# Designing a minibinder for a Microcystis serine/threonine protein kinase

The target is a serine/threonine protein kinase from an unclassified Microcystis, possibly a single domain of it.

Target sequence: MLDQMMRMLEGQQIGPYRLNKFLGAGGFGGVFHASEMVRNTSVQEVAIKVIPESSDDKLIELKNARKLEHSNLIKAYSVGEFTFFNTEMLYLVMELAQGSLENHIAKGGLSADEIKNITAQVAQGLNYLHGQNKVHRDLKPGNILKVNQQYKLADFGLIRTLNNKSHTQTVHNSGTIIYMPPEAFRGDISS

Starting binder: EDDDESEEERREREYIVADMARDARSMLEIMRTLIKHNRGGDDKEERLELLKEIFEAFPENRDYIAEFFKEIIKEFLEEFEEEEEEEE

The two are predicted to dock like this:
């Protein structure tokens, strides 16, 4: 049902963007490859997440997602709205990736240097999220995307504020570092 | 007494640990997948050296993330040892 609606959006113009191809469902909406158009010229390729909901709460959620900024997270550029068949919708414009870690693995093996580099970049992105009191909850090779020479976490629309009943408190304490207790980290093996 | 923490605050911290541990387990599974697909080989000693190099290459700017990686790698090494024993 939602997939069918999203596929009907292929080829539609929303704001300055043409939705080219439905890439799949993600979180509470569909993700598209899209082109920013000036007349008949594509001036930028982006990813757009279309959300079939236009509530003020959802808009605030998208505004807050744009505040997440790290070199190892997919960048969110802007938020917009449109109407399709009398349904008001929101969209989030994001940087477009060239592929996923899942795709890279499927093509064949990785060098040791690539494995070290990818692991460090994923860890850095995850550390940033945890420092913002967020948890990814769906971390997997398909959600690790390659943008030029970097690997970035994606699909963090499922990200939850830690302690899901206290969103406002968590936001106000955004400078507080959340970490695991030291004893959970320390593997002191005393003989 | 260092314990000004209420029972609710303690449970909150336990939720935080559990949610972060879910991400850590996902990270471990990603590492397993990457190492399984290493072009360099399937030798146990080479895989262990790669794990050490991954740990040493990890940025050490934040103490808790480094300890977190050490625990993941330790668990991974223990799983390798168990697999070798079963094959014998």
């Amino acid at each position: 049902m939602l997939d069918q609606m999203m596929r009907m959006l292929e080829g539609q113009q929303i704001g300055p963007y043409r939705l080219n191809k439905f890439l799949g469902a993600g979180g509470f909406g569909g993700v598209f490859h899209a082109s920013e158009m000036v007349r008949n010229t594509s001036v930028q390729e982006v990813a757009i997440k279309v959300i079939p909901e236009s509530s003020d709460d959802k808009l605030i959620e998208l505004k807050n997602a744009r505040k997440l900024e790290h070199s190892n997270l997919i960048k969110a550029y802007s938020v917009g709205e449109f109407t399709f068949f009398n349904t008001e919708m929101l969209y989030l414009v994001m940087e477009l990736a060239q592929g996923s870690l899942e795709n890279h693995i499927a093509k064949g093996g990785l060098s040791a240097d690539e494995i070290k580099n990818i692991t460090a970049q994923v860890a850095q992105g995850l550390n940033y999220l945890h420092g913002q009191n967020k948890v990814h909850r769906d971390l997997k090779p398909g959600n690790i995307l390659k943008v030029n020479q970097q690997y970035k976490l994606a699909d963090f629309g499922l990200i939850r504020t830690l302690n899901n009943k206290s969103h406002t408190q968590t936001v106000h304490n955004s400078g507080t570092i959340i970490y695991m207790p030291p004893e959970a980290f320390r593997g002191d093996i005393s003989s | 007494e260092d314990d000004d923490e209420s029972e609710e605050e303690r449970r909150e911290r336990e939720y935080i640990v559990a949610d972060m541990a879910r991400d850590a387990r996902s990270m471990l599974e990603i590492m397993r997948t990457l190492i399984k697909h290493n072009r360099g080989g399937d030798d146990k000693e080479e895989r262990l050296e790669l794990l050490k190099e991954i740990f040493e290459a990890f940025p050490e700017n934040r103490d808790y993330i480094a300890e977190f990686f050490k625990e993941i790698i330790k668990e991974f090494l223990e799983e390798f040892e168990e697999e070798e024993e079963e094959e014998e």

Every structure and every effect on binding described here comes from computational prediction, not from measurement.

## The first helix and its neighbours

Mutant 1: what does E12A + D19L + N38A do to the starting design? The binder's Glu12 hydrogen-bonds to target Asn163, its Asp19 lies against target Val135 and Leu162, and its Asn38 meets target Ile115.

Result: predicted affinity is about the same, and the starting design remains the incumbent, the design on which further changes are made. Ala12 reaches target Ile177, Leu19 keeps Val135, and Ala38 only grazes the target. The original side chains seem dispensable in this pose.

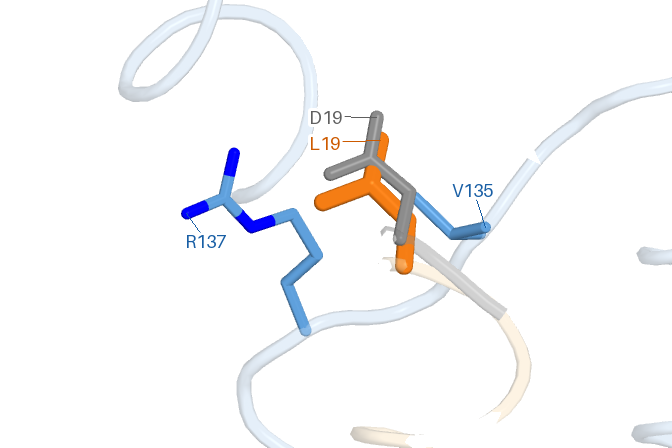
D19L near target Val135 and Arg137, with the old binder overlaid on the new pose, the old side chain gray, the new one orange and target residues blue. Dashes in these pictures mark polar contacts in a single prediction; the text goes by what most predictions agree on, which may be fewer bonds.

Mutant 2: how does E12Q + I16L + L34G fare? Besides Glu12, it replaces binder Ile16, which touches target Leu162, and Leu34, which sits among target Leu101, Ile105, Leu110, Ile115 and Ile118.

Result: it ranks worse. Leu16 adds target Asn133, but Gln12 loses the hydrogen bond and Gly34 hardly reaches the hydrophobic patch. Glycine is the likeliest cause, since it leaves the patch uncovered and tends to destabilize helices.

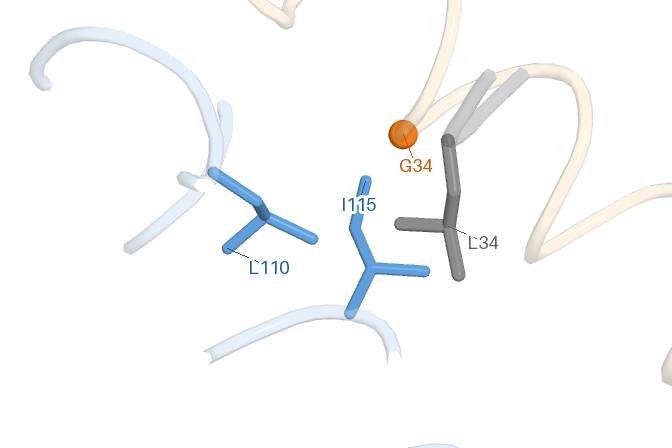
L34G beside target Leu110 and Ile115, with the old binder overlaid on the new pose.

Mutant 3: what follows from E53R + E67Q + K74L? Glu53, on the binder's second helix, forms a salt bridge with target Lys116, while Glu67 and Lys74, on its third, make no lasting contact.

Result: the rank is essentially unchanged, and the incumbent stays. Arg53 still lies against target Lys116, and binder Ala57 gains a backbone hydrogen bond to target Asn127. Either the salt bridge contributes little here or new contacts offset its loss.

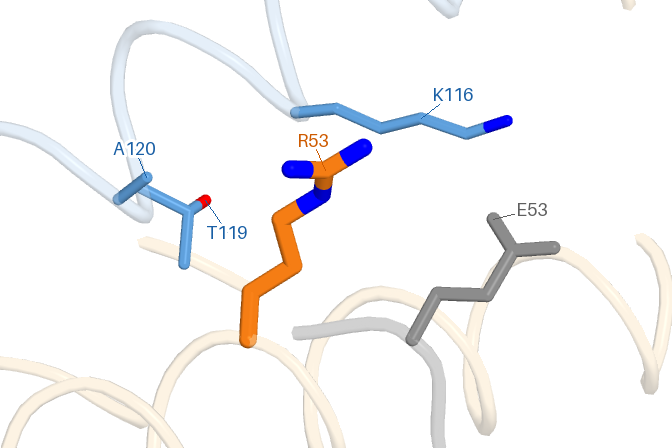
E53R near target Lys116, Thr119 and Ala120, with the old binder overlaid on the new pose.

Mutant 4: where does L34M + R39M + N61E rank? Binder Leu34 occupies the hydrophobic patch, Arg39 in the following loop bonds to the backbone of target Gly109 and Leu110 and pairs with Glu114, and binder Asn61 has no regular partner.

Result: it ranks better and becomes the incumbent. Met34 keeps the whole patch, Met39 meets target Ala112 and Ile115, and Glu61 reaches target Ile177. The binder resettles, bringing its Ala24 onto target Ile178 and its Met27 and Leu28 onto target Met180. This added hydrophobic contact may explain the gain, though no single change can be credited.

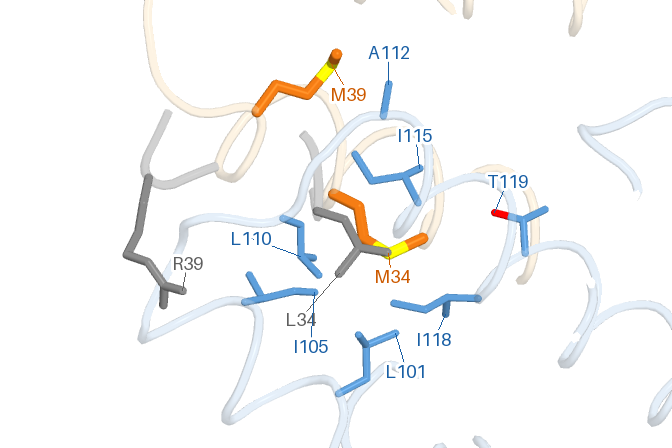
L34M and R39M among target Leu101, Ile105, Leu110, Ala112, Ile115 and Ile118.

## The binder's loops and the middle of the interface

Mutant 5: what happens with N38S + A57F + E61L? In the incumbent, Asn38 touches target Gly108 and Leu110, Ala57 touches target Phe185, and Glu61 touches target Ile177.

Result: predicted affinity is lower. Ser38 keeps target Leu110, Phe57 lies against target Lys116, and Leu61 disengages. The first helix also loses its recent contacts with target Ile178 and Met180, a plausible source of the decline.

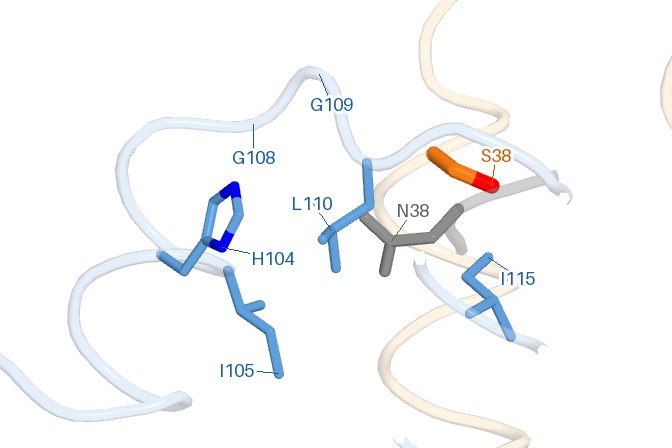
N38S near target Ile105, Gly108, Gly109 and Leu110.

Mutant 6: how does I16F + M27Q + M39P compare? Binder Ile16 touches target Leu162; Met27 lies among target Thr119, Val122, Ala123, Leu126 and Met180; and Met39 rests on target Ala112 and Ile115.

Result: predicted affinity is higher, and all three changes carry forward. Phe16 spreads across target Asn133, Lys134, Val135, Leu162 and His167. Gln27 hydrogen-bonds to the backbone of target Tyr179, Pro39 meets target Gly108, and binder Phe58 gains target Phe185. Both the broad ring at position 16 and the new hydrogen bond could contribute.

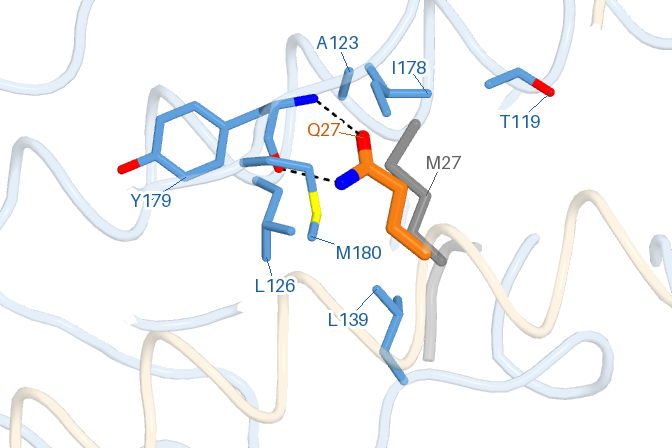
M27Q amid target Ala123, Leu126, Ile178, Tyr179 and Met180.

Mutant 7: what is the effect of M31I + A57I + F58M? Binder Met31 contacts target Thr119, Ala57 contacts target Thr176, and Phe58 nestles against target Ile178, Met180 and Phe185.

Result: this mutant ranks worse. Ile31 retains target Thr119 and Ile57 moves to target Lys116 and Ala120, but Met58 finds no stable partner. A flexible chain may be a poor substitute for the ring on that hydrophobic surface.

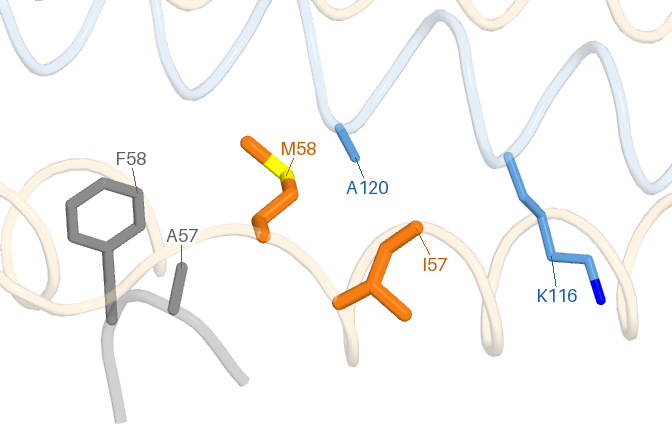
F58M and A57I with target Lys116 and Ala120, the old binder overlaid on the new pose.

Mutant 8: what about D2E + F58Y + E61T? Binder Asp2 has no regular target contact, while its Phe58 and Glu61 share target Phe185, with Phe58 also covering target Ile178 and Met180.

Result: predicted affinity is far lower. Tyr58 moves to target Ala123, Thr61 loses contact, and binder Leu28 leaves target Met180. Burying a hydroxyl among nonpolar groups may be costly, although the change at position 61 could matter as much.

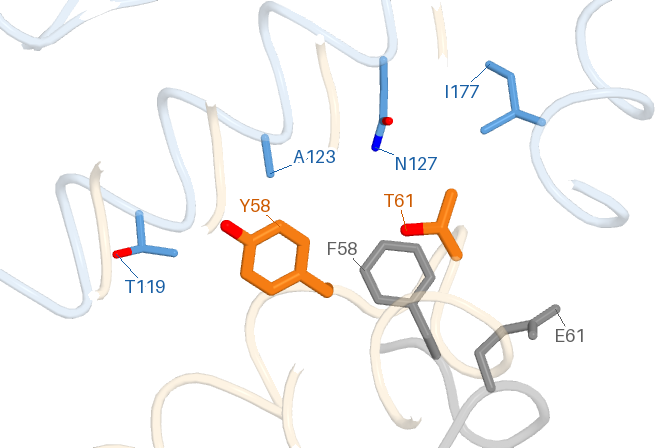
F58Y and E61T near target Thr119, Ala123, Asn127 and Ile177, with the old binder overlaid on the new pose.

Mutant 9: how does E14R + R32I + Y64N rank? Binder Glu14 and Arg32 make no lasting target contact, and Tyr64, on the third helix, leans on target Phe185.

Result: it ranks worse. None of the new residues engages the target, and binder Phe58 loses target Met180 and Phe185. Tyr64 may help hold that ring in place, though indirect effects of the other changes remain possible.

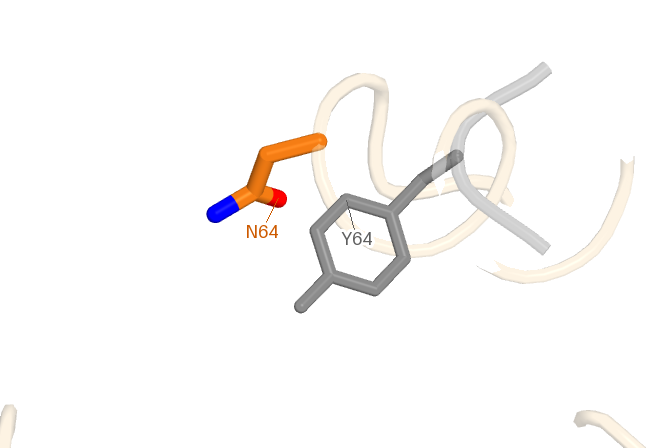
Y64N, with the old binder overlaid on the new pose and no target residue near enough to draw.

## Along the first helix and across to the second

Mutant 10: what does D19T + A57S + E61I bring? Binder Asp19 now forms salt bridges with target Arg137 and Arg160, while Ala57 touches target Thr176 and Glu61 touches target Phe185.

Result: it ranks far worse. Thr19 keeps only target Val135, Ser57 disengages, and Ile61 merely brushes target Ala123. Losing the salt bridges probably contributes. Mutant 1 tolerates leucine at position 19, but its parent has no such bridges to lose.

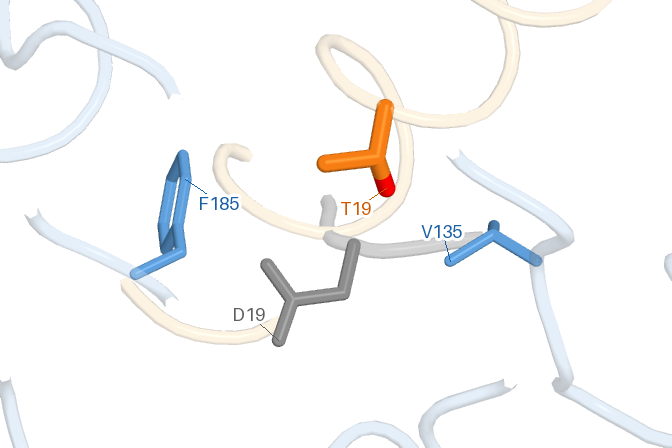
D19T near target Val135 and Phe185, with the old binder overlaid on the new pose.

Mutant 11: where does F16Q + R22K + L28M land? Binder Phe16 spans the target loops around Val135 and Leu162, Arg22 of the binder has no regular partner, and its Leu28 contacts target Ile178 and Met180.

Result: predicted affinity is much lower. Lys22 gains a hydrogen bond to the backbone of target Arg137, but Gln16 keeps only target Leu162 and Met28 loses contact. The lost nonpolar packing likely outweighs the new bond.

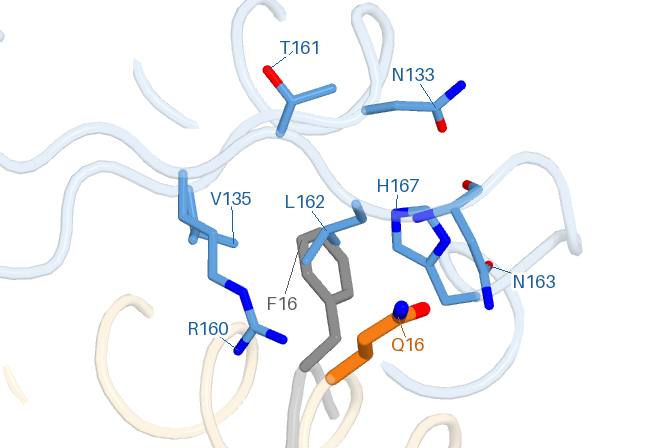
F16Q beside target Asn133, Val135, Leu162 and His167.

Mutant 12: how does E5Y + F16Y + M34F fare? Binder Glu5 grazes target Asn164, Phe16 covers the same loops, and Met34 fills the patch around target Leu101 and Ile118.

Result: it ranks worse than the incumbent. Tyr5 makes no lasting contact. Tyr16 bonds to the backbone of target His167 but gives up target Asn133 through Val135, and Phe34 trades target Leu101 and Ile118 for Ser111 and Ala112. Both sites may be sensitive to shape, with a rigid ring at 34 unable to reach where leucine and methionine do.

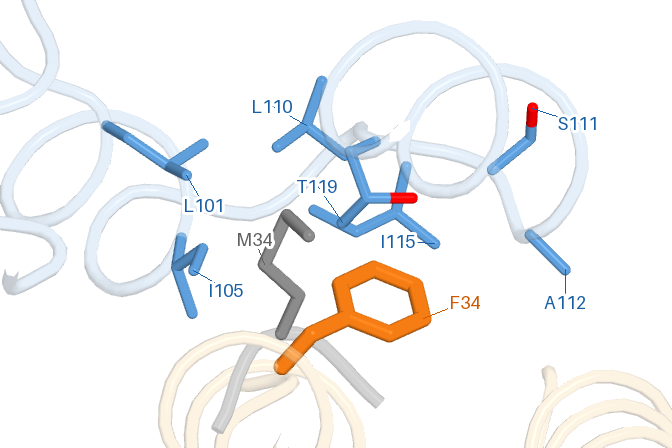
M34F among target Leu101, Ile105, Leu110, Ser111, Ala112 and Ile115.

Mutant 13: what comes of E12D + E46V + E53L? Binder Glu12 now rests on target Leu162, Glu46 skims target Ala112, and Glu53 pairs with target Lys116.

Result: predicted affinity is lower. Asp12 and Val46 make only glancing contacts, and Leu53 moves to target Thr119 and Ala120. Since mutant 3 loses the same salt bridge with little effect, the cause may lie more in the altered pose, which separates binder Leu28 from target Met180.

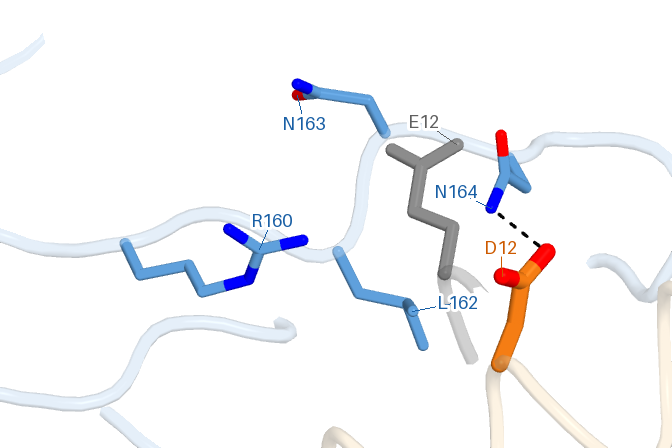
E12D near target Arg160, Leu162, Asn163 and Asn164.

Mutant 14: how does D2H + E12K + M20E compare? Binder Asp2 lacks a regular partner, Glu12 touches target Leu162, and Met20 lies against target His130 and Val135.

Result: the mutant ranks worse. His2 stays unengaged, Lys12 just brushes target Asn163, and Glu20 keeps target His130 but loses Val135. A carboxylate may suit this partly nonpolar site poorly, but these modest contact differences do not settle the cause.

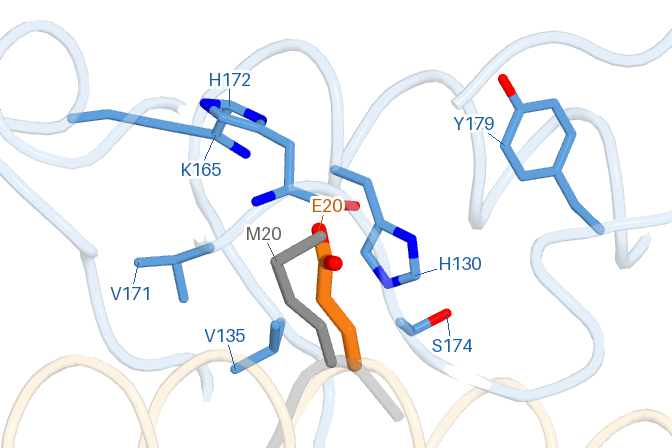
M20E near target His130, Val135, Lys165 and Tyr179.

Mutant 15: what happens with M34K + I35L + E61D? Binder Met34 sits in the hydrophobic patch, its neighbour Ile35 touches target Ile115, and Glu61 touches target Phe185.

Result: it ranks far worse. The binder cannot be placed reliably on the target, so contacts offer no explanation. Chemistry suggests that a charged lysine would be costly to bury among leucines and isoleucines.

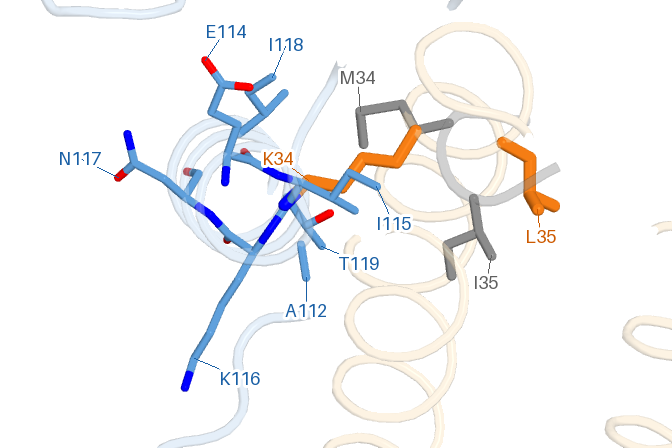
M34K and I35L overlaid on the incumbent's pose, near target Ala112, Ile115, Ile118 and Thr119.

## The whole interface

The best design is mutant 6, which carries I16F + M27Q + L34M + R39P + N61E relative to the start. It ranks far better than the starting design, and its interface is predicted with confidence.

Final binder: EDDDESEEERREREYFVADMARDARSQLEIMRTMIKHNPGGDDKEERLELLKEIFEAFPEERDYIAEFFKEIIKEFLEEFEEEEEEEE

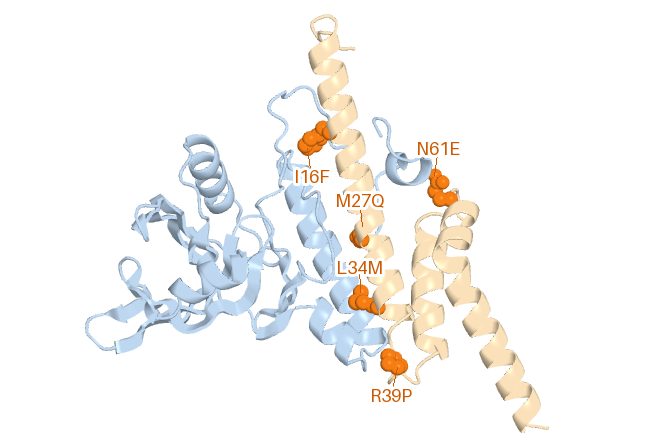
The final complex, with the target pale blue, the binder pale orange and side chains that differ from the start as orange spheres.

Because every mutant combines changes, preferences at single positions are inferences. The predictions favor a first helix with hydrophobic anchors toward both ends: phenylalanine at 16 across target Val135 and Leu162, and methionine or leucine at 34 reaching target Leu101 and Ile118. Between them, they favor Asp19 paired with target Arg137 and Arg160, nonpolar Met20 against target Val135, and Gln27 bonded to the backbone of target Tyr179. Binder Asp23, hydrogen-bonded to target His130, and Ile30, against target Leu139 and Ile144, appear in both the starting and final interfaces but are untested.

The predictions also favor covering target Ile178, Met180 and Phe185 with binder Leu28, Phe58 and Tyr64, with glutamate kept at 61. Loss of the contact between binder Leu28 and target Met180 recurs among mutants that rank worse.

The changes to avoid, judging by the mutants with lower predicted affinity, are glycine, lysine or phenylalanine at 34, glutamine or tyrosine at 16, methionine or tyrosine at 58, bulky residues at 57, and removal of the charge at 19 once its salt bridges have formed.